Q: The target is a TetR family transcriptional regulator from Bacteria, and the starting binder is to be changed a little at a time.
Target sequence: MNSTTVPEPTSPTRRRGRPARPEAEVRHAVLQATLELLLAQGYEATTIEAVAAHAGVAKKTVYRHASNREELVGLAVREWTDGFAPQLQRDARNAQEVVPLLQDILHAVCAQALSAQAVQVFRLLATDFPGKDALLQAYLDNGIERGRALLADWLARQQQRGLLREGDPVRMARLLLAMAVAEPLRERVIGVVAEDAPVDVHLRDCVAFLAPVLQAP
Starting binder sequence: SFDFAAFLSSALADGDGRLSLTQLYAASFAYFVDRAERGSSTGEEEANEARLDRLIERLDAALLSGSLSDDDFREAQDILERYARSLQ

The predicted pose of the binder on its target:
Amino acid sequence: MNSTTVPEPTSPTRRRGRPARPEAEVRHAVLQATLELLLAQGYEATTIEAVAAHAGVAKKTVYRHASNREELVGLAVREWTDGFAPQLQRDARNAQEVVPLLQDILHAVCAQALSAQAVQVFRLLATDFPGKDALLQAYLDNGIERGRALLADWLARQQQRGLLREGDPVRMARLLLAMAVAEPLRERVIGVVAEDAPVDVHLRDCVAFLAPVLQAP
Amino acid sequence: SFDFAAFLSSALADGDGRLSLTQLYAASFAYFVDRAERGSSTGEEEANEARLDRLIERLDAALLSGSLSDDDFREAQDILERYARSLQ
């Protein structure tokens, strides 16, 4: 048969016609469907089957990304930390740049960690439910602990360049994120500050307090 | 050089003698940096450093859970104030 009479091998997964979407878009849609279901219907309702239905994909497609819903939530949270990770690849060229660069970094972290979706996920994790421990661990590993590791690496690099005072960069990162990010997040969750309140003044104050401590002698 | 006592005094001057939570974290940050630069410690200084580290860890956990201990806060500030006095 000619080229029109000998069909090309039909598709791999999803190819009963050609795939319509890049794999990255499909992955993002699956992860957003996971968070949407989690926040709208709770942990129990957030099954692999429900995620697939909500995202409009086959269950097999979801399983390409994750084995269970905790892993799906972890990957969704990792997209938030991926959102600010590029800022933590920047290095200061001199001591005068280190404080402004840290302020840019903390703004990027807050943009992800204080989004409406992130606030709602944190509020859910502050409640008690069956399966919370595994979900909380996925959140910690991909969000909080990953963010701390990225900032600790950034601090260590500036120290090695002689641009920051010596100290334990892991402890330093923990303290920076606690005051600059975790405290504003807590205030939004408990309702003493509006969820969309700006953080610019807070971050400026944090960095101004620490500038004399951060800069190398 | 960095003057921890002056730093803490300036932070306390902004209020009624109690740090805000942000100021507590910033002063703890300054404390650990200053302690690291000294290079040597007494047993009492090491015990206070370890205690502050544990108090900060508990305050971090309380941030995640949504409730904070006034006793832990006060004890952390007391450690910082004692350190500042020891430098003078």
């Amino acid at each position: 048969m000619n080229s029109t009479t000998v069909p090309e091998p039909t598709s791999p997964t999803r190819r009963r016609g050609r795939p319509a979407r890049p794999e990255a878009e499909v992955r993002h849609a699956v992860l957003q469907a996971t968070l949407e279901l989690l926040l709208a219907q709770g942990y129990e309702a957030t099954t692999i089957e429900a995620v697939a239905a909500h995202a409009g994909v086959a269950k097999k497609t979801v399983y390409r990304h994750a084995s269970n819903r905790e892993e799906l939530v972890g990957l969704a949270v990792r997209e938030w930390t991926d959102g600010f990770a590029p800022q933590l690849q920047r290095d200061a060229r001199n001591a005068q740049e280190v404080v402004p660069l840290l302020q840019d970094i903390l703004h990027a972290v807050c943009a992800q960690a204080l989004s409406a979706q992130a606030v709602q996920v944190f509020r859910l994790l502050a409640t008690d439910f069956p399966g919370k421990d595994a979900l909380l661990q996925a959140y910690l590993d991909n969000g909080i602990e990953r963010g701390r590791a990225l900032l600790a690496d950034w601090l260590a690099r500036q120290q090695q360049r002689g641009l920051l005072r010596e100290g334990d960069p892991v402890r330093m990162a923990r303290l920076l994120l606690a005051m600059a990010v975790a405290e504003p997040l807590r205030e939004r969750v408990i309702g003493v500050v509006a969820e969309d309140a700006p953080v610019d003044v807070h971050l400026r104050d944090c960095v101004a307090f620490l500038a004399p401590v951060l800069q190398a002698p | 050089s960095f003057d921890f006592a002056a730093f803490l005094s300036s932070a306390l001057a902004d209020g009624d003698g109690r740090l805000s939570l942000t100021q507590l974290y910033a002063a703890s940050f300054a404390y650990f940096v200053d302690r690291a630069e000294r290079g040597s410690s007494t047993g009492e200084e090491e015990a206070n450093e370890a205690r502050l580290d544990r108090l900060i860890e508990r305050l971090d956990a309380a941030l995640l859970s949504g409730s904070l201990s006034d006793d832990d806060f006060r004890e952390a500030q007391d450690i910082l104030e004692r350190y500042a006095r020891s430098l003078q």
All structures and binding effects discussed here are computed, not measured, and may be mistaken. The first candidate carries F2Q+A30V. What do those two binder residues touch beforehand?

A: F2, in the loop before helix 1, rests against the target's R165, P212 and V213. A30, in helix 2, also meets V213. The swaps put a polar side chain at 2 and a slightly larger hydrophobic one at 30. The predicted effect is neutral, so the starting design remains the current lead. Q2 finds no lasting partner on the target, while V30 keeps its contact with V213. Perhaps the bulkier valine offsets the lost phenylalanine, but with both swaps made together that stays open.

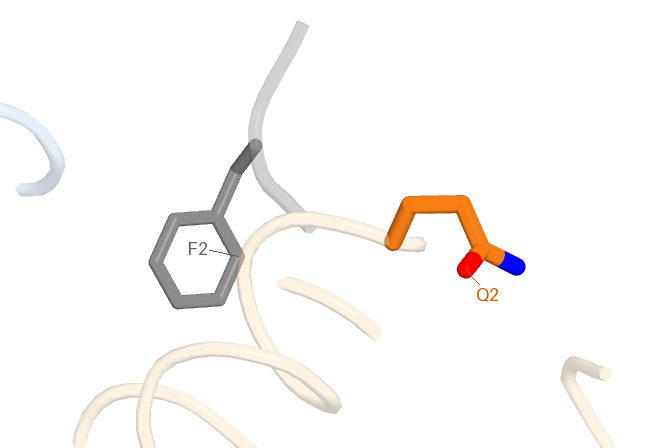
F2Q in close-up, old side chain gray and new one orange, with the old binder laid onto the new pose and no target residue (blue elsewhere) close enough to be drawn. The close-ups each come from a single predicted structure, whose polar contacts are dashed; the description keeps to bonds found in a majority of the models.

Q: Another candidate pairs L63E+L68V, on the starting design. What is at stake there?

A: L63, in helix 3, sits against the target's A182 and R186. L68, in the loop after that helix, also leans on R186. One swap introduces a negative charge and the other trims a hydrophobic side chain. Again the predicted effect is neutral, and the lead doesn't change. E63 still lies along R186, but it now has the target's E183 nearby, and V68 loses its hold on the target. A likely reading is that attraction to R186 and repulsion from E183 roughly cancel.

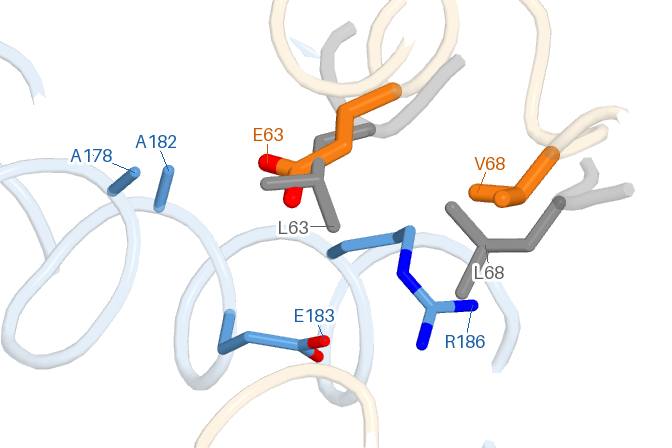
L63E and L68V in close-up, with target residues A178, A182, E183 and R186.

Q: What about L21K, a single swap in helix 2?

A: L21 lies against the target's E183, an odd match, since leucine can't answer a negative charge. Lysine could, though the target's R186 is close by. The current lead holds its place, because the predicted effect is neutral. K21 stays next to E183 without forming a listed salt bridge, and it sits near the like charge of R186. That mixed surroundings may explain why the added charge brings no gain.

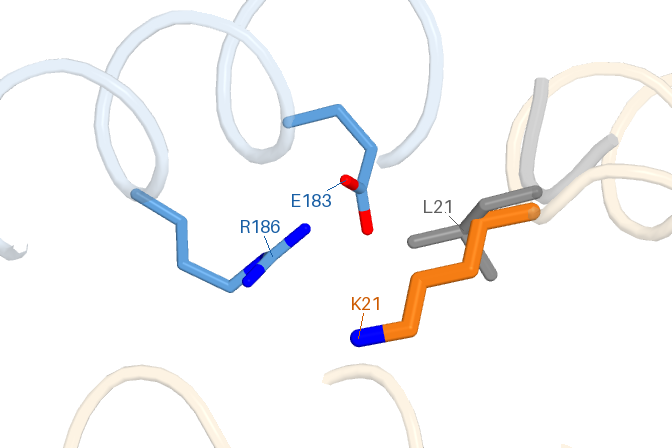
L21K in close-up, with target residues E183 and R186.

Q: Now A36Y, toward the end of helix 2. Does alanine do anything there?

A: Very little: A36 only grazes the target's G167. Tyrosine is far larger, aromatic, and carries a hydroxyl group. For this candidate the predicted effect is positive, so A36Y is carried forward and the current lead is now the starting design plus Y36. The new side chain covers both E166 and G167 in a target loop. The probable reason is size: tyrosine fills space that alanine leaves open. F2 loses its contact with R165 along the way, yet the overall prediction still improves.

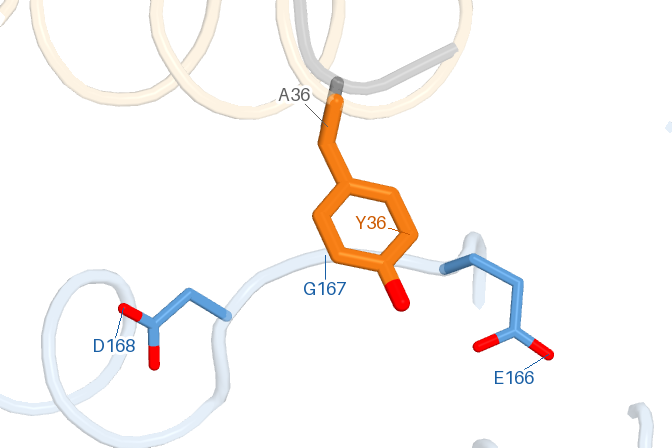
A36Y in close-up, with target residues E166, G167 and D168.

Q: On that lead, F7Y changes one aromatic residue for another. What does F7 hold?

A: F7, in helix 1, packs against the target's F209 and V213. Tyrosine keeps the ring and adds a hydroxyl. The predicted effect is neutral, and F7 stays in the lead. Y7 still meets V213, and its side chain now hydrogen-bonds to the backbone of F209. Since the aromatic ring is kept, the swap may simply exchange one modest interaction for another.

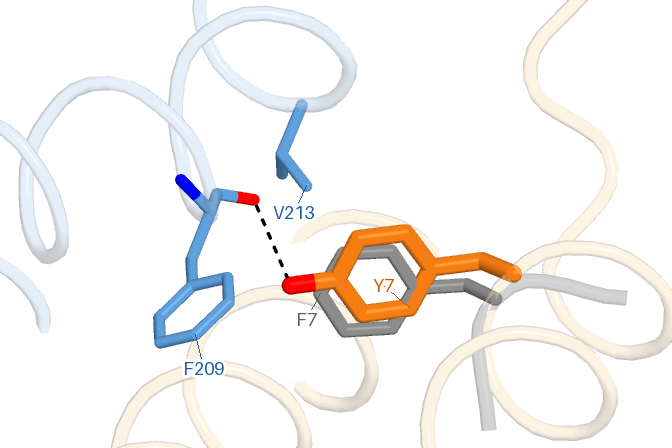
F7Y in close-up, with target residues F209 and V213.

Q: Then A11M+L68I. Are these positions in contact to begin with?

A: Only one is. A11, in helix 1, has no steady contact with the target, while L68 leans on R186. Methionine gives position 11 more reach, and isoleucine is a close relative of leucine. Neither helps nor harms overall, as the predicted effect is neutral and the lead stands. M11 does reach F209, and I68 keeps R186. An added hydrophobic contact at 11 is apparently worth little here, though the paired swap can't rule out a small cost at 68.

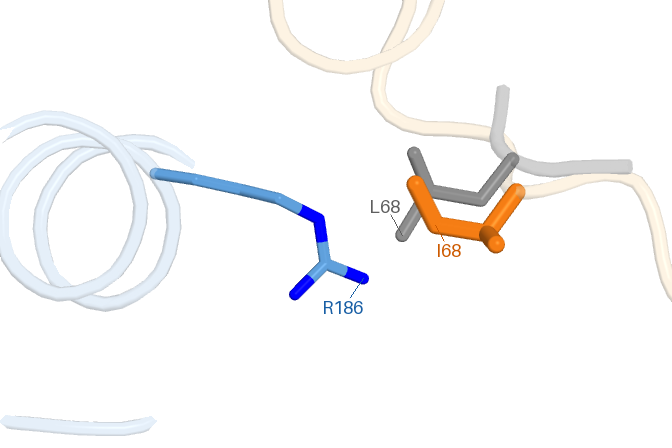
L68I in close-up, with target residue R186.

Q: F2Q comes back, this time alone and on the lead with Y36. What does F2 touch now?

A: It packs on the target's P212 and V213, both hydrophobic. Glutamine would put a polar side chain in their company. Here the predicted effect is negative, and F2 is kept. Q2 has no steady contact with the target, so the likely cost is the lost hydrophobic packing. The earlier pairing with A30V came out neutral, but it was made on a different lead, so valine can't be credited with a rescue.

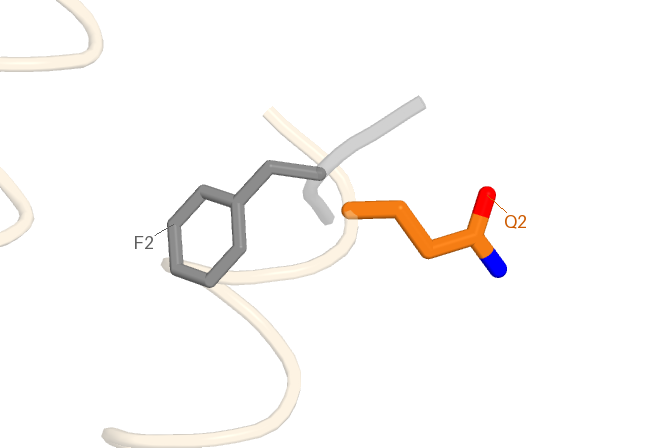
F2Q in close-up, with the old binder laid onto the new pose and no target residue close enough to be drawn.

Q: E44D+E49D shortens two acids in helix 3. Do both matter to the target?

A: E44 has no steady contact, whereas E49 forms a salt bridge with the target's R171. Aspartate keeps the negative charge on a shorter side chain. The current lead is unchanged by this candidate, whose predicted effect is neutral. D49 no longer holds R171, and D44 still touches nothing. The loss may be tolerable because D53, another acid in the same helix, still pairs with R171.

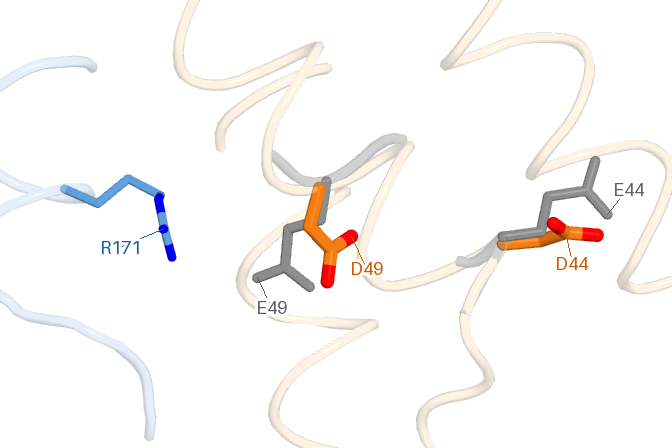
E49D and E44D in close-up, with target residue R171.

Q: And A26I, in the middle of helix 2?

A: A26 is a small residue against the target's M179 and L210. Isoleucine is bulkier and more hydrophobic. The extra bulk leaves the predicted effect neutral, and A26 stays. I26 keeps M179 but trades L210 for F209. One hydrophobic partner replaces another, which fits the lack of change.

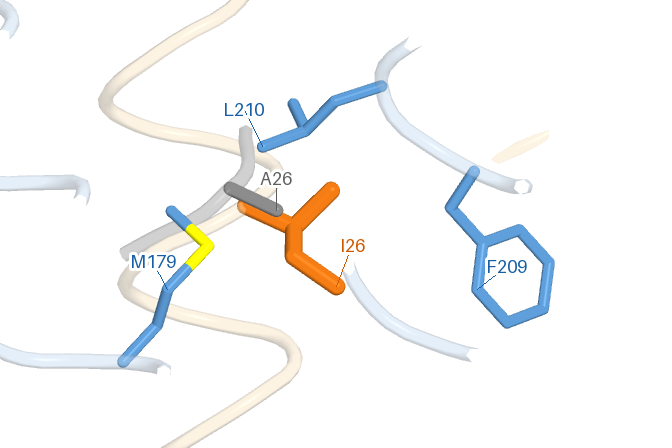
A26I in close-up, with target residues M179, F209 and L210.

Q: T22I+E37Q also falls in helix 2. What are the old contacts?

A: T22 brushes the target's M179, E183, H202 and C206. E37 forms a salt bridge with R165. One swap makes position 22 more hydrophobic; the other removes a charge. Taken together, their predicted effect is neutral, so neither is adopted. I22 packs more firmly on M179, E183 and H202. Q37 still rests on R165, and its side chain hydrogen-bonds to the backbone of E166. Those gains may balance the lost salt bridge, though the pair can't show each swap's share.

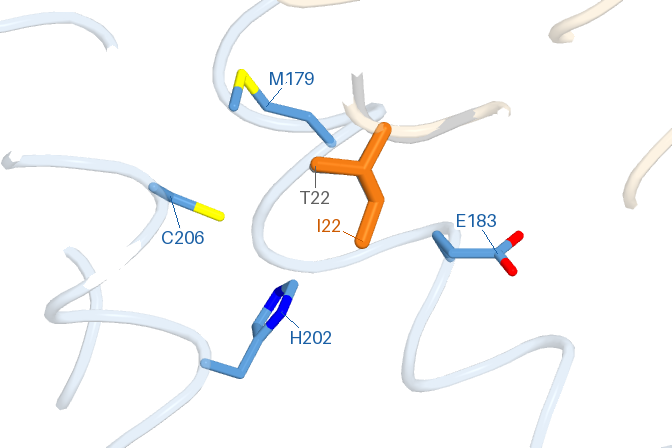
T22I in close-up, with target residues M179, E183, H202 and C206.

Q: How does D53E+L68R fare, given that one swap lengthens an acid and the other adds a positive charge?

A: D53, in helix 3, bridges two target arginines, R171 and R174, and L68 packs on R186. The predicted effect is neutral, and the lead keeps D53 and L68. E53 holds R171 but lets go of R174. R68 forms a salt bridge with E183 while sitting near the like charge of R186. A gain and a loss in charge pairing plausibly even out.

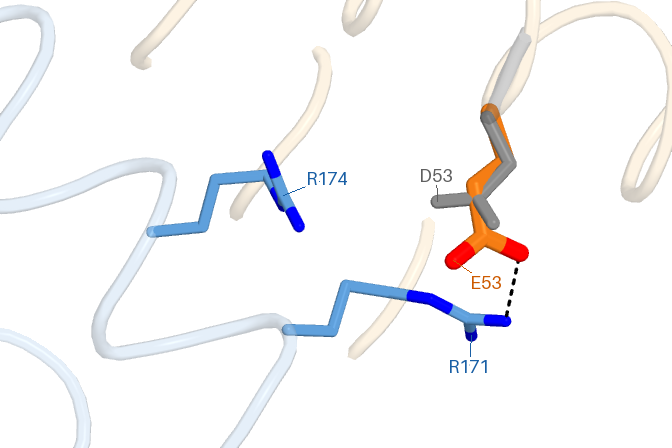
D53E in close-up, with target residues R171 and R174.

Q: Q23E+A26G returns to helix 2. What do Q23 and A26 contribute?

A: Q23 barely reaches the target's F209, and A26 packs on M179 and L210. The pair adds a negative charge at 23 and removes the last of the side chain at 26. This time the predicted effect is positive, so both swaps join Y36 in the current lead. E23 now packs on F209, while G26 only skims M179, F209 and L210. T22 picks up M179, but F29 loses L176 and E49 loses its salt bridge with R171. The contacts don't clearly account for the gain, and nothing here separates one swap from the other.

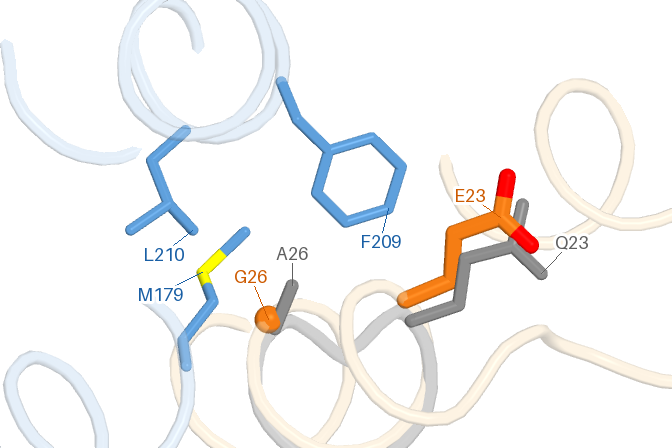
A26G and Q23E in close-up, with target residues M179, F209 and L210.

Q: On this new lead, D14R reverses a charge in helix 1. Is D14 near the target?

A: It has no steady target contact. Arginine is longer and could reach further. Even so, the predicted effect is neutral, and D14 remains. R14 just grazes F209, an uncharged partner that offers its positive charge no salt bridge, which may be why little changes.

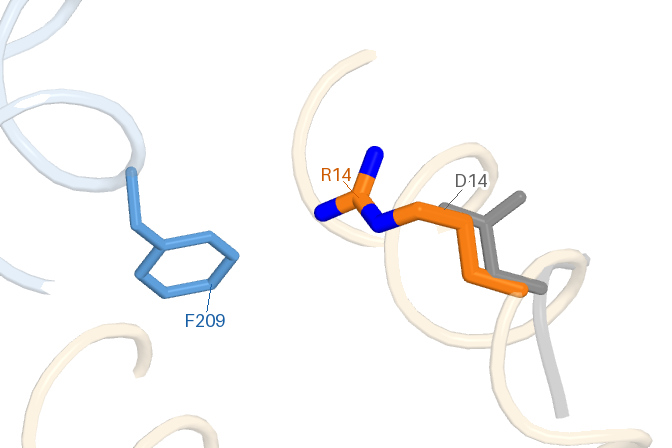
D14R in close-up, with target residue F209.

Q: L64A cuts back a large side chain in helix 3. What does L64 pack on?

A: It sits among the target's F122, L125 and L136, all hydrophobic. Alanine leaves much less surface to bury. Surprisingly, the predicted effect is neutral; L64 stays in the lead. A64 still meets F122 and touches A126, but D60 loses its salt bridge with R148. Y25 gains A182 and F29 gains L176, which may make up for part of the loss.

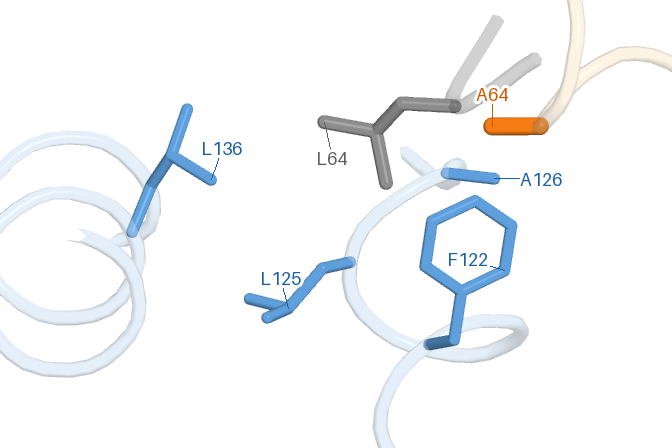
L64A in close-up, with target residues F122, L125, A126 and L136.

Q: F7Y is tried again, now with Y36, E23 and G26 in place. Has the setting changed?

A: Somewhat: F7 now packs on the target's F209 alone. As before, tyrosine adds a hydroxyl to the ring. The predicted effect is neutral once more, and F7 is retained. Y7 packs on F209 and V213, and its side chain hydrogen-bonds to the backbone of F209. Even with these extra contacts there is no predicted gain, and the contacts alone don't say why.

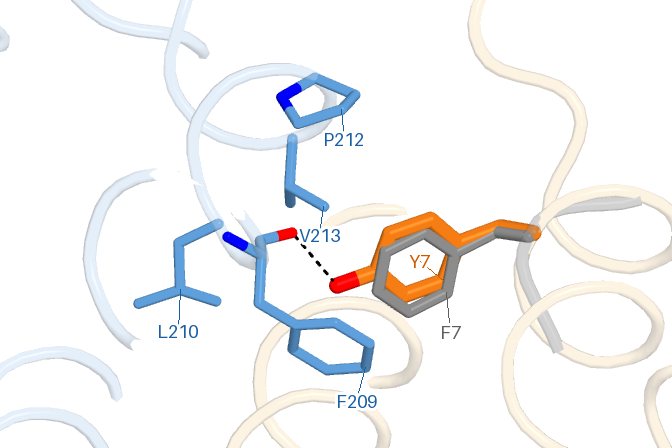
F7Y in close-up, with target residues F209, L210, P212 and V213.

Q: Which design comes out best overall?

A: The one carrying A36Y+Q23E+A26G, which is predicted to bind better than the starting design.
Final binder sequence: SFDFAAFLSSALADGDGRLSLTELYGASFAYFVDRYERGSSTGEEEANEARLDRLIERLDAALLSGSLSDDDFREAQDILERYARSLQ

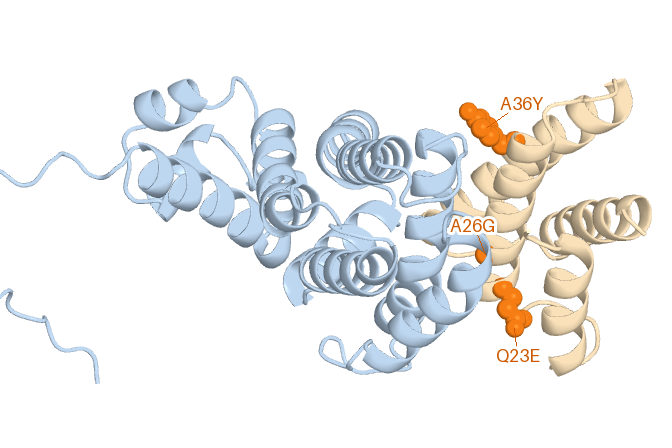
The whole final complex, target pale blue and binder pale orange, with the side chains that differ from the start as orange spheres.

Q: What, then, does this target want from a binder?

A: The predictions favor a hydrophobic helix 2 at the center. F29 reaches M172, L175, L210, V213 and L214 on the target, with Y25, A30, F32 and V33 around it. Of these only A30 was varied, so the importance of the others is inferred from their contacts.

At the edges, position 36 favors a large aromatic side chain over E166 and G167; tyrosine is the only one tried. Position 2 favors a hydrophobic residue against P212 and V213, and glutamine there is best avoided, though its cost showed only when it was swapped alone. Position 7 accepts phenylalanine or tyrosine beside F209.

The target's arginines suit acids on the binder: E37 with R165, D53 with R171, E57 with R174 and D60 with R148. Single pairings look replaceable, since E37Q and D53E, each tested with a partner swap, were neutral. Near E183 and R186, opposite charges sit side by side, so adding a charge at 21, 63 or 68 brought no predicted gain.

Glutamate at 23 with glycine at 26 is favored as a pair, for reasons that remain unclear. Isoleucine at 26, tried with Q23, did nothing. Finally, new contacts alone are a poor guide: those gained at 11, 14 and 22 came with no predicted improvement.